User: The target is an anti-sigma factor antagonist from Spirochaetota: MDLVIEEKNGEGCDIVALSGRLNGASAPEFKQRIRQIVEGGKSRLILDMAGVSFIDSSGLSALISGLKATREAGGFLRLASLGSQVAAVIKLMMLDRVFDVYADVTAAMP

The starting design is an 87-residue minibinder: SEEFEEEISDEEAEKVFEAVDDGLTEEQKKYFAEAVEEAEKKLEKKGFSKEEEDKLYAEERKKLLKKLGPKLAKFYGKALEKLMEEQ

Co-folded model of the target and the binder:
């Protein structure tokens, strides 16, 4: 598995730290983990993506799935600390108009 | 454009995003990866304004959507608009 997912509590939100690659091999695990977190009652999420070196179309689909899950639960999904490849993918697909993107986790805190 | 204003449900918009990923051929996935690499390569030079960066991304996006085909590009536009309305 080339993606590590770590969850920790913040003030009024939860931080989900990702490390590795978000692609076809890892997207199902990411989607499952976000679903479990939201079903557990935590819908205000910050994705710390400082450790994410790569995302492709499968990873984008998984991010969108997470966004809709948190919105449906009345919360949010904020993206923080995007690396250059991830930022390029987000911008190329105009998803910077859809996702709330922050320079770092501290800036993303509610 | 009137091509991005066709009526689709929330479920259909979500399925279009899944189809963009699940329905892409290996050749189309290659085009996606190439577009990302070209955008990164062009932006390696420092000193671009936000407007200049936006223009570069718009150019690369246009090339990518053209290579993916008009059907997929049309559905992507509708899905994007739907997601933006749900904010």
């Amino acid at each position: 598995m080339d993606l590590v997912i770590e969850e920790k509590n913040g003030e009024g939100c939860d931080i989900v730290a990702l490390s590795g690659r978000l692609n076809g091999a890892s997207a199902p695990e990411f989607k499952q983990r976000i679903r479990q977190i939201v079903e557990g009652g935590k819908s205000r999420l910050i994705l710390d993506m400082a450790g994410v070196s790569f995302i492709d179309s499968s990873g984008l689909s998984a991010l969108i799935s997470g966004l809709k899950a948190t919105r449906e639960a009345g919360g949010f999904l904020r993206l923080a600390s995007l690396g250059s490849q991830v930022a390029a993918v987000i911008k190329l697909m105009m998803l910077d108009r859809v996702f709330d993107v922050y320079a770092d986790v501290t800036a993303a805190m509610p | 454009s009137e091509e991005f204003e066709e009526e689709i449900s929330d479920e259909e918009a979500e399925k279009v995003f899944e189809a963009v990923d699940d329905g892409l051929t290996e050749e189309q996935k290659k085009y996606f990866a190439e577009a990302v690499e070209e955008a990164e390569k062009k932006l390696e030079k420092k000193g671009f304004s936000k407007e200049e960066e936006d223009k570069l991304y718009a150019e690369e996006r246009k090339k990518l959507l053209k290579k993916l085909g008009p059907k997929l590009a049309k559905f992507y536009g509708k899905a994007l608009e739907k997601l933006m309305e749900e904010q």

Where do they meet?

Reply: The binder's four helices cover a hydrophobic patch that includes target I64, V89, L92, M93, M94 and L95. Target S57 and S58 provide polar partners, while K68, R71, K91 and R97 carry positive charges. All structures and effects on binding here are computed, not measured. Each step mutates the binder and is compared with the reference, the best design so far.

User: What does V36N+L83I do?

Reply: It ranks far lower than the start. Binder V36 normally rests against target Q85 and V89, and binder L83 against target I64 and V98. The variant has no reliable pose, so its contacts are unknown. A polar asparagine may suit the first site poorly, or isoleucine's branching the second, but their effects cannot be separated.

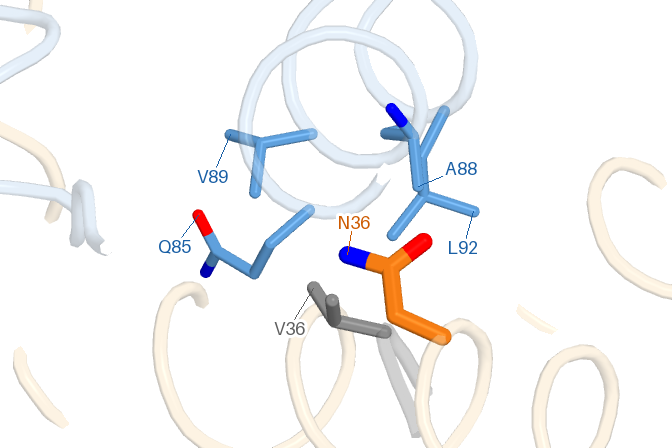
V36N is overlaid on the earlier pose near target Q85, V89 and L92, with the old side chain gray, the new one orange and target residues blue. Only one of the repeated predictions is pictured each time, with dashes for its possible hydrogen bonds; the discussion ignores those that don't recur across predictions.

User: And R61W+L83D+E86Q?

Reply: Predicted binding is much weaker, and the start remains the reference. Binder R61 hydrogen-bonds to the backbone of target K91 and L92, binder L83 covers nonpolar surface, and binder E86 forms a salt bridge with target R71. The mutations plausibly disturb all of these, though the variant cannot be placed with confidence.

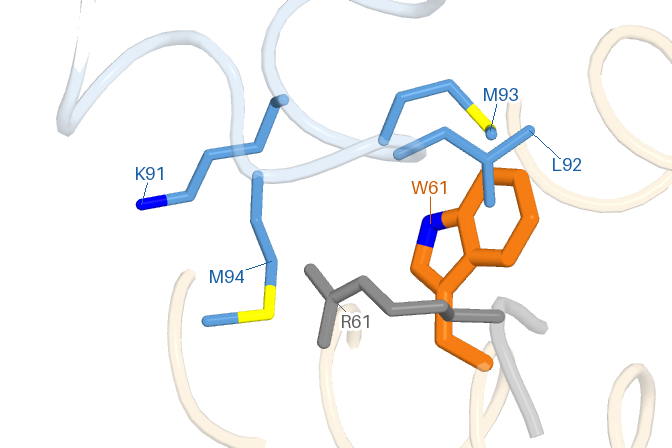
R61W is overlaid on the earlier pose beside target K91, L92, M93 and M94.

User: What about E11G+E14Y+L24F?

Reply: The modelled interface improves, making this the reference. Binder Y14 keeps glutamate's contact with target K68 and also reaches I64. Binder F24 settles against target S57, which leucine only grazed, while position 11 has no lasting contact before or after. The larger aromatic surfaces probably help, although this step alone cannot divide the credit.

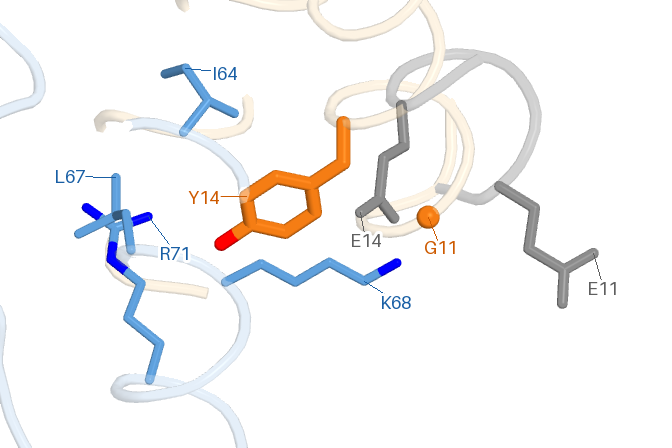
E14Y and E11G are shown with target I64, L67, K68 and R71.

User: How does L80A fare?

Reply: It ranks lower. Binder L80 lies against target M94, which the short alanine scarcely reaches. Hydrogen bonds appear elsewhere, but they apparently do not make up for the lost hydrophobic packing, so leucine stays.

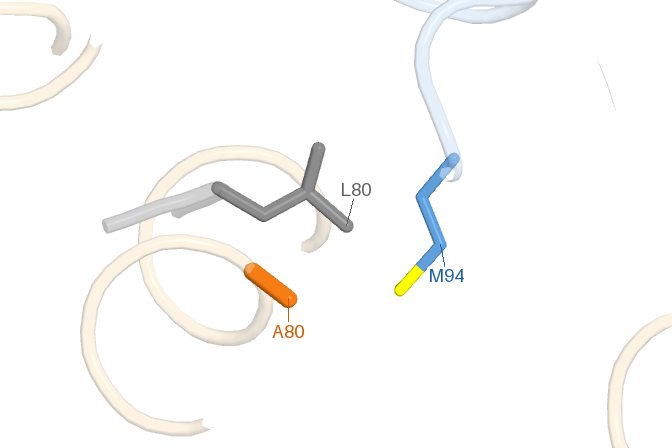
L80A is shown beside target M94, with the old binder overlaid on the new pose.

User: What if Y14E puts the glutamate back?

Reply: That is predicted to weaken binding. The tyrosine's packing against target I64 and K68 gives way to glancing contact with S65 and K68, and binder F17 loses touch with target L95. This lone mutation shows that Y14 contributes in the model. Covering this surface with a ring seems more useful than placing a negative charge near the lysine.

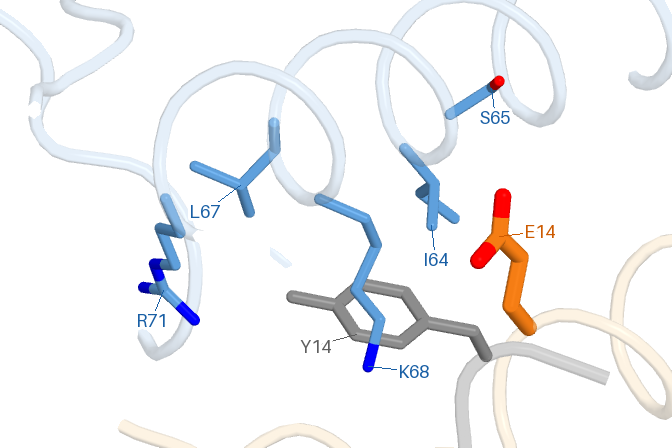
Y14E is shown with target I64, S65, L67, K68 and R71.

User: What happens with K29Y?

Reply: The design ranks far lower and is set aside. Binder K29 only brushes target S57, and the tyrosine variant has no dependable pose. The contacts do not explain so large a drop.

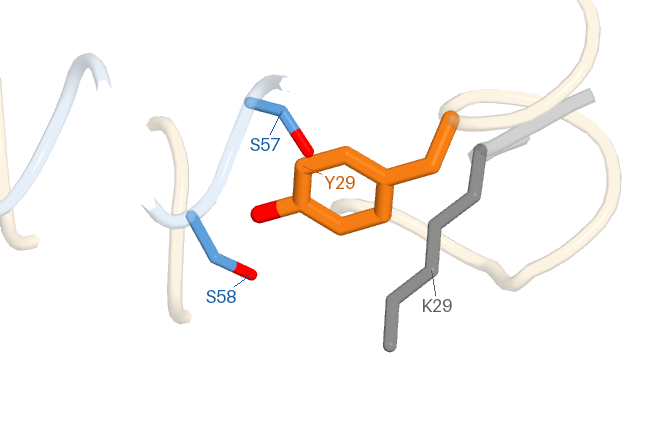
K29Y is overlaid on the earlier pose near target S57 and S58.

User: And F17W+E18D?

Reply: The modelled interface deteriorates, so neither is kept. Binder W17 meets target I64 and L95 just as phenylalanine does. Binder D18 gains a hydrogen bond to target S61, which glutamate hardly touched. These contacts reveal no clear cause, but a bigger ring and a new hydrogen bond evidently do not guarantee a gain.

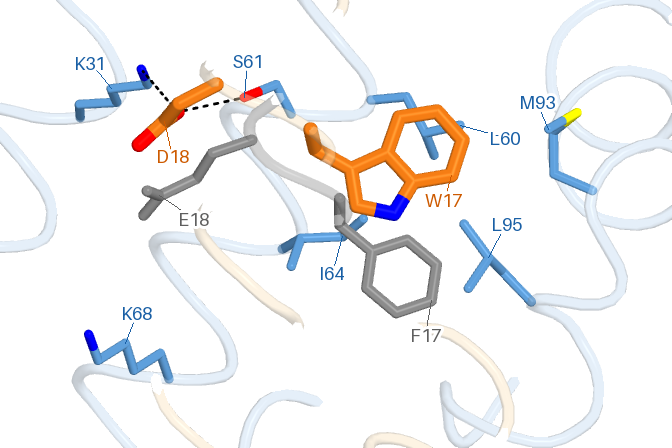
F17W and E18D are shown with target residues including S61, I64, K68 and L95.

User: What does D21F do?

Reply: Predicted binding is much stronger, and this becomes the reference. Binder D21 hydrogen-bonds to target S58 and touches S61. Phenylalanine gives up that bond but spreads across target S57, L60, S61, I64 and M93. The likely reason for the gain is that nonpolar surface lies just beyond the serines, and a ring can cover it where a short, charged aspartate cannot. Nearby, binder Y14 picks up target L67, and binder E18 hydrogen-bonds to target S65.

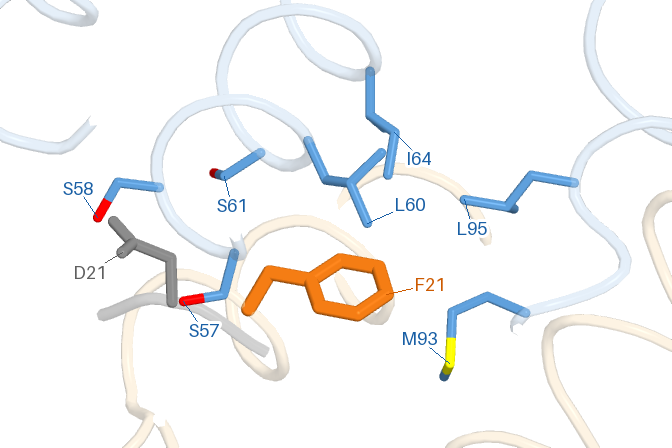
D21F is shown with target S57, S58, L60, S61, I64, M93 and L95.

User: How about K29L+R61F+L64Y?

Reply: It ranks far lower and is dropped. In the reference, binder K29 and L64 make only marginal contact, whereas binder R61 bonds to the target backbone at K91 and L92. A phenylalanine side chain cannot donate those hydrogen bonds. That is a plausible cost, but the variant's pose is uncertain and the other mutations may matter too.

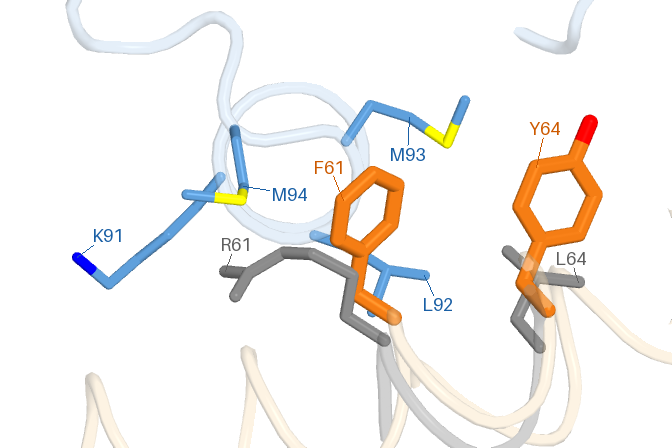
R61F and L64Y are shown with target K91, L92, M93 and M94.

User: What comes of F24E+E60R?

Reply: The modelled interface deteriorates sharply, leaving the reference unchanged. Binder E24 loses the ring's contact with target S57, while position 60 only skims target L92 with either side chain. The pose shifts, and the hydrogen bonds from binder Y14 and E18 to the target disappear. F24 may help seat the adjoining helix, though E60R could share the blame.

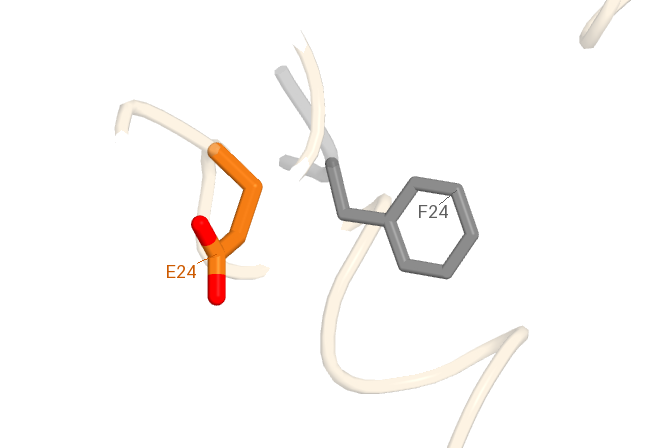
F24E is shown with the old binder overlaid on the new pose and no target residue near enough to draw.

User: And E12S+A39I?

Reply: This pair is predicted to strengthen binding and is carried forward. Binder I39 reaches target L92, where alanine had no stable contact, and position 12 stays off the interface. Binder F32 and L64 also close onto target L92, and binder E53 forms a salt bridge with target K91. Fuller hydrophobic packing around that leucine is a reasonable explanation, although A39I is not tested alone.

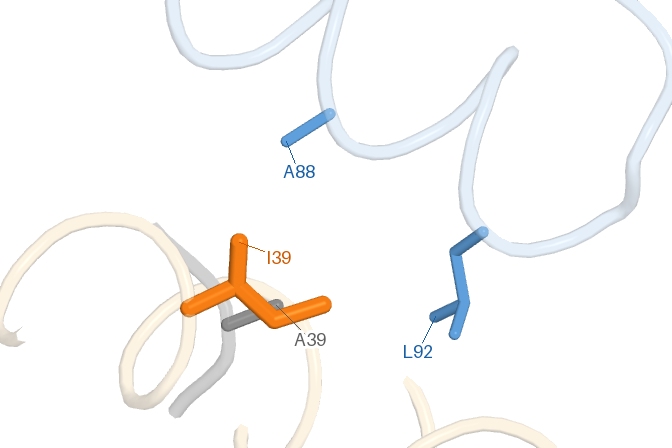
A39I is shown with target A88 and L92.

User: What does V36Q change?

Reply: Predicted binding is about the same, so the reference keeps valine. Binder Q36 preserves the packing against target Q85 and V89 and adds a hydrogen bond to Q85. That bond may do little more than replace ones the amides would make with water.

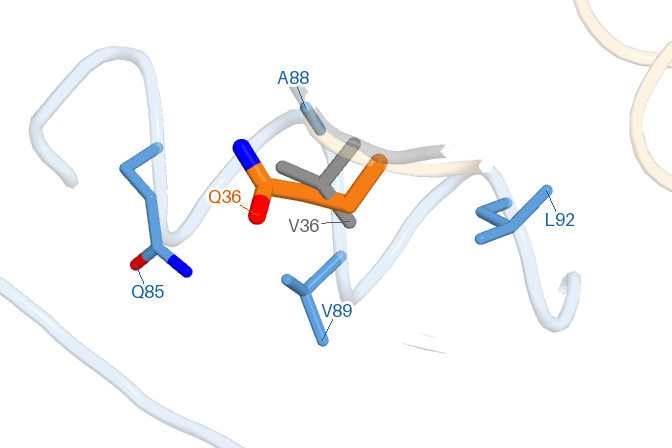
V36Q is shown with target Q85, A88, V89 and L92.

User: What about E18D on its own?

Reply: It ranks lower. Binder E18 now lies along target I64 and S65. The shorter aspartate trades that packing for a hydrogen bond to target S61, while binder D22 loses its own bond to that serine. Glutamate stays, its extra reach apparently worth more than an exchange of hydrogen-bond partners.

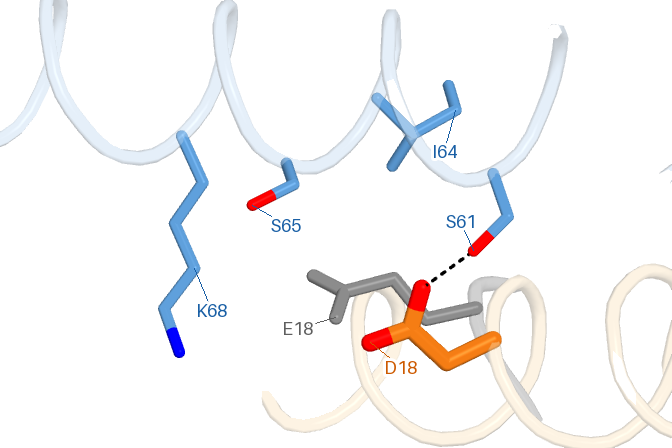
E18D is shown with target S61, I64, S65 and K68.

User: How does E18N+F21T+M84W compare?

Reply: Predicted binding is weaker, and the reference holds. Binder T21 merely grazes target S57 and S61, losing the ring's contacts with L60, M93 and L95. Meanwhile, binder N18 hydrogen-bonds to target S61 and S65, and binder W84 keeps contact with target R97 while bonding to the backbone of M94. The lost nonpolar packing probably outweighs these polar gains.

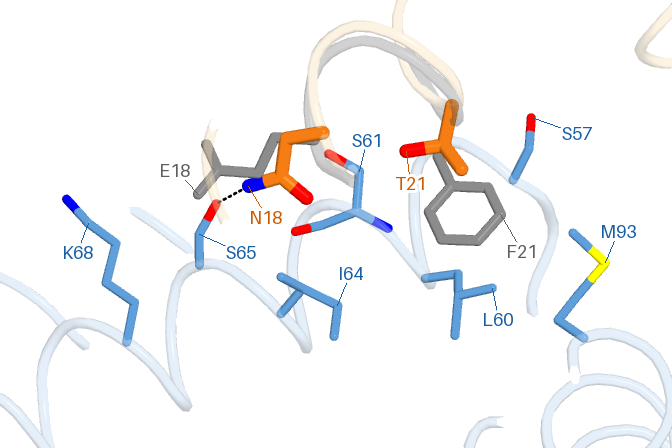
F21T and E18N are shown with target residues including S57, L60, S61, S65 and M93.

User: And E81D+M84I?

Reply: The design ranks higher and becomes the reference. Binder position 81 makes no persistent contact either way, and binder I84 sits against target R97 as methionine did. The salt bridge between binder E53 and target K91 is lost. The contacts leave this gain unexplained, and neither mutation can be singled out.

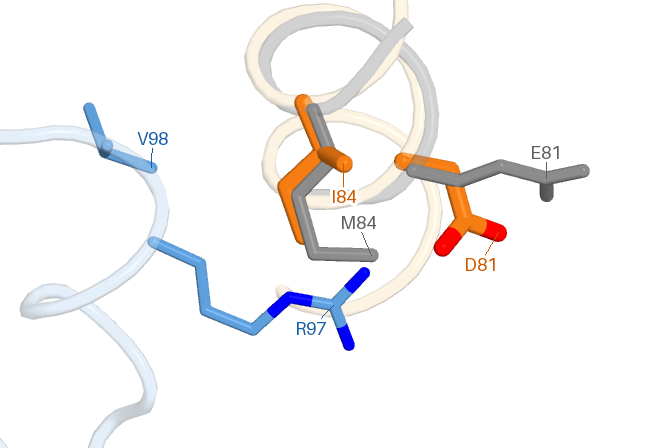
M84I and E81D are shown with target R97 and V98.

User: What if Y14E+F24L+I84M restores those starting residues?

Reply: The modelled interface deteriorates, so the reversions are not kept. Binder E14 still touches target I64 and K68 and makes a salt bridge with R71 in place of tyrosine's hydrogen bond, but it misses L67. Binder L24 and M84 retain their partners, target S57 and R97. Elsewhere, binder F21 and D22 lose hydrogen bonds to target S57 and S61. The result fits the earlier preference for Y14, without isolating it.

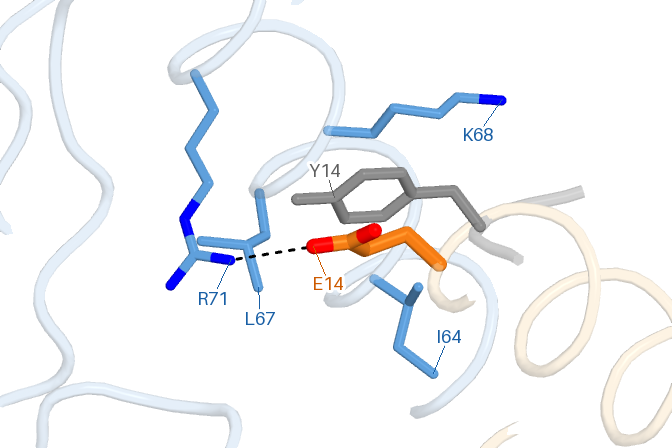
Y14E is shown with target I64, L67, K68 and R71.

User: What does F21T+E60L+Q87Y do?

Reply: It is predicted to weaken binding greatly. Binder T21 hydrogen-bonds to target S61 but gives up phenylalanine's broad packing. Binder L60, like the glutamate it replaces, hardly meets target L92, and binder Y87 swaps a hydrogen bond to the backbone of target V98 for contact with R71. Both designs containing F21T rank lower, which suggests the missing ring matters, though each carries other mutations.

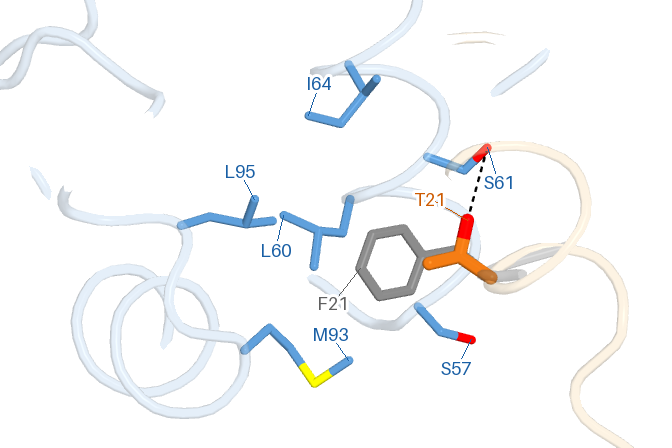
F21T is shown with target S57, L60, S61, I64, M93 and L95.

User: Which design ranks highest overall?

Reply: The one carrying E11G+E12S+E14Y+D21F+L24F+A39I+E81D+M84I. It ranks far above the start, and its interface is predicted with confidence.

Its sequence is: SEEFEEEISDGSAYKVFEAVFDGFTEEQKKYFAEAVEEIEKKLEKKGFSKEEEDKLYAEERKKLLKKLGPKLAKFYGKALDKLIEEQ

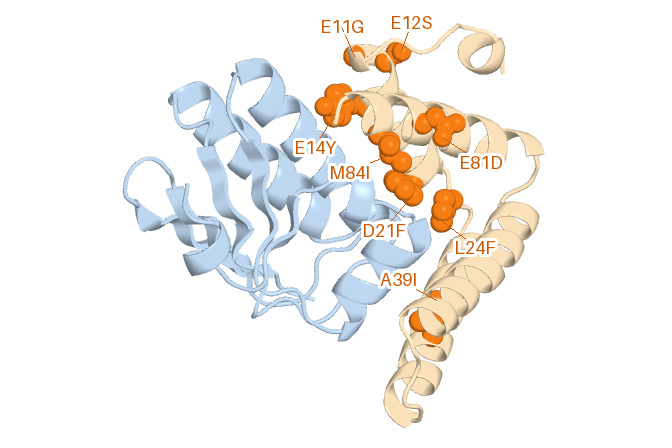
The final complex shows the target in pale blue and the binder in pale orange, with side chains that differ from the start as orange spheres.

User: So what does this target want from a binder?

Reply: The predictions favor broad coverage of its hydrophobic patch. The clearest evidence is for phenylalanine at binder position 21, over target L60, M93 and L95; tyrosine at binder 14, along target I64, L67 and K68; and leucine rather than alanine at binder 80, against target M94. Combined mutations give less direct support to binder F24 at target S57, binder I39 at target L92 and binder I84 at target R97.

Around these, the best design keeps the rings of binder F32, Y57 and Y76 on the target's L92 and M93 region, with the longer glutamate at binder 18. Binder R61 bonds to the target backbone, and binder D54 pairs with target K91, though neither is tested alone. Binder position 36 accepts valine or glutamine.

The predictions argue against replacing the binder's hydrophobic anchors with small or charged residues, and against tyrosine at binder 29. They also suggest caution at binder R61 and L83, since every combination altering either ranks far lower. An added hydrogen bond or salt bridge should not be expected to make up for lost packing.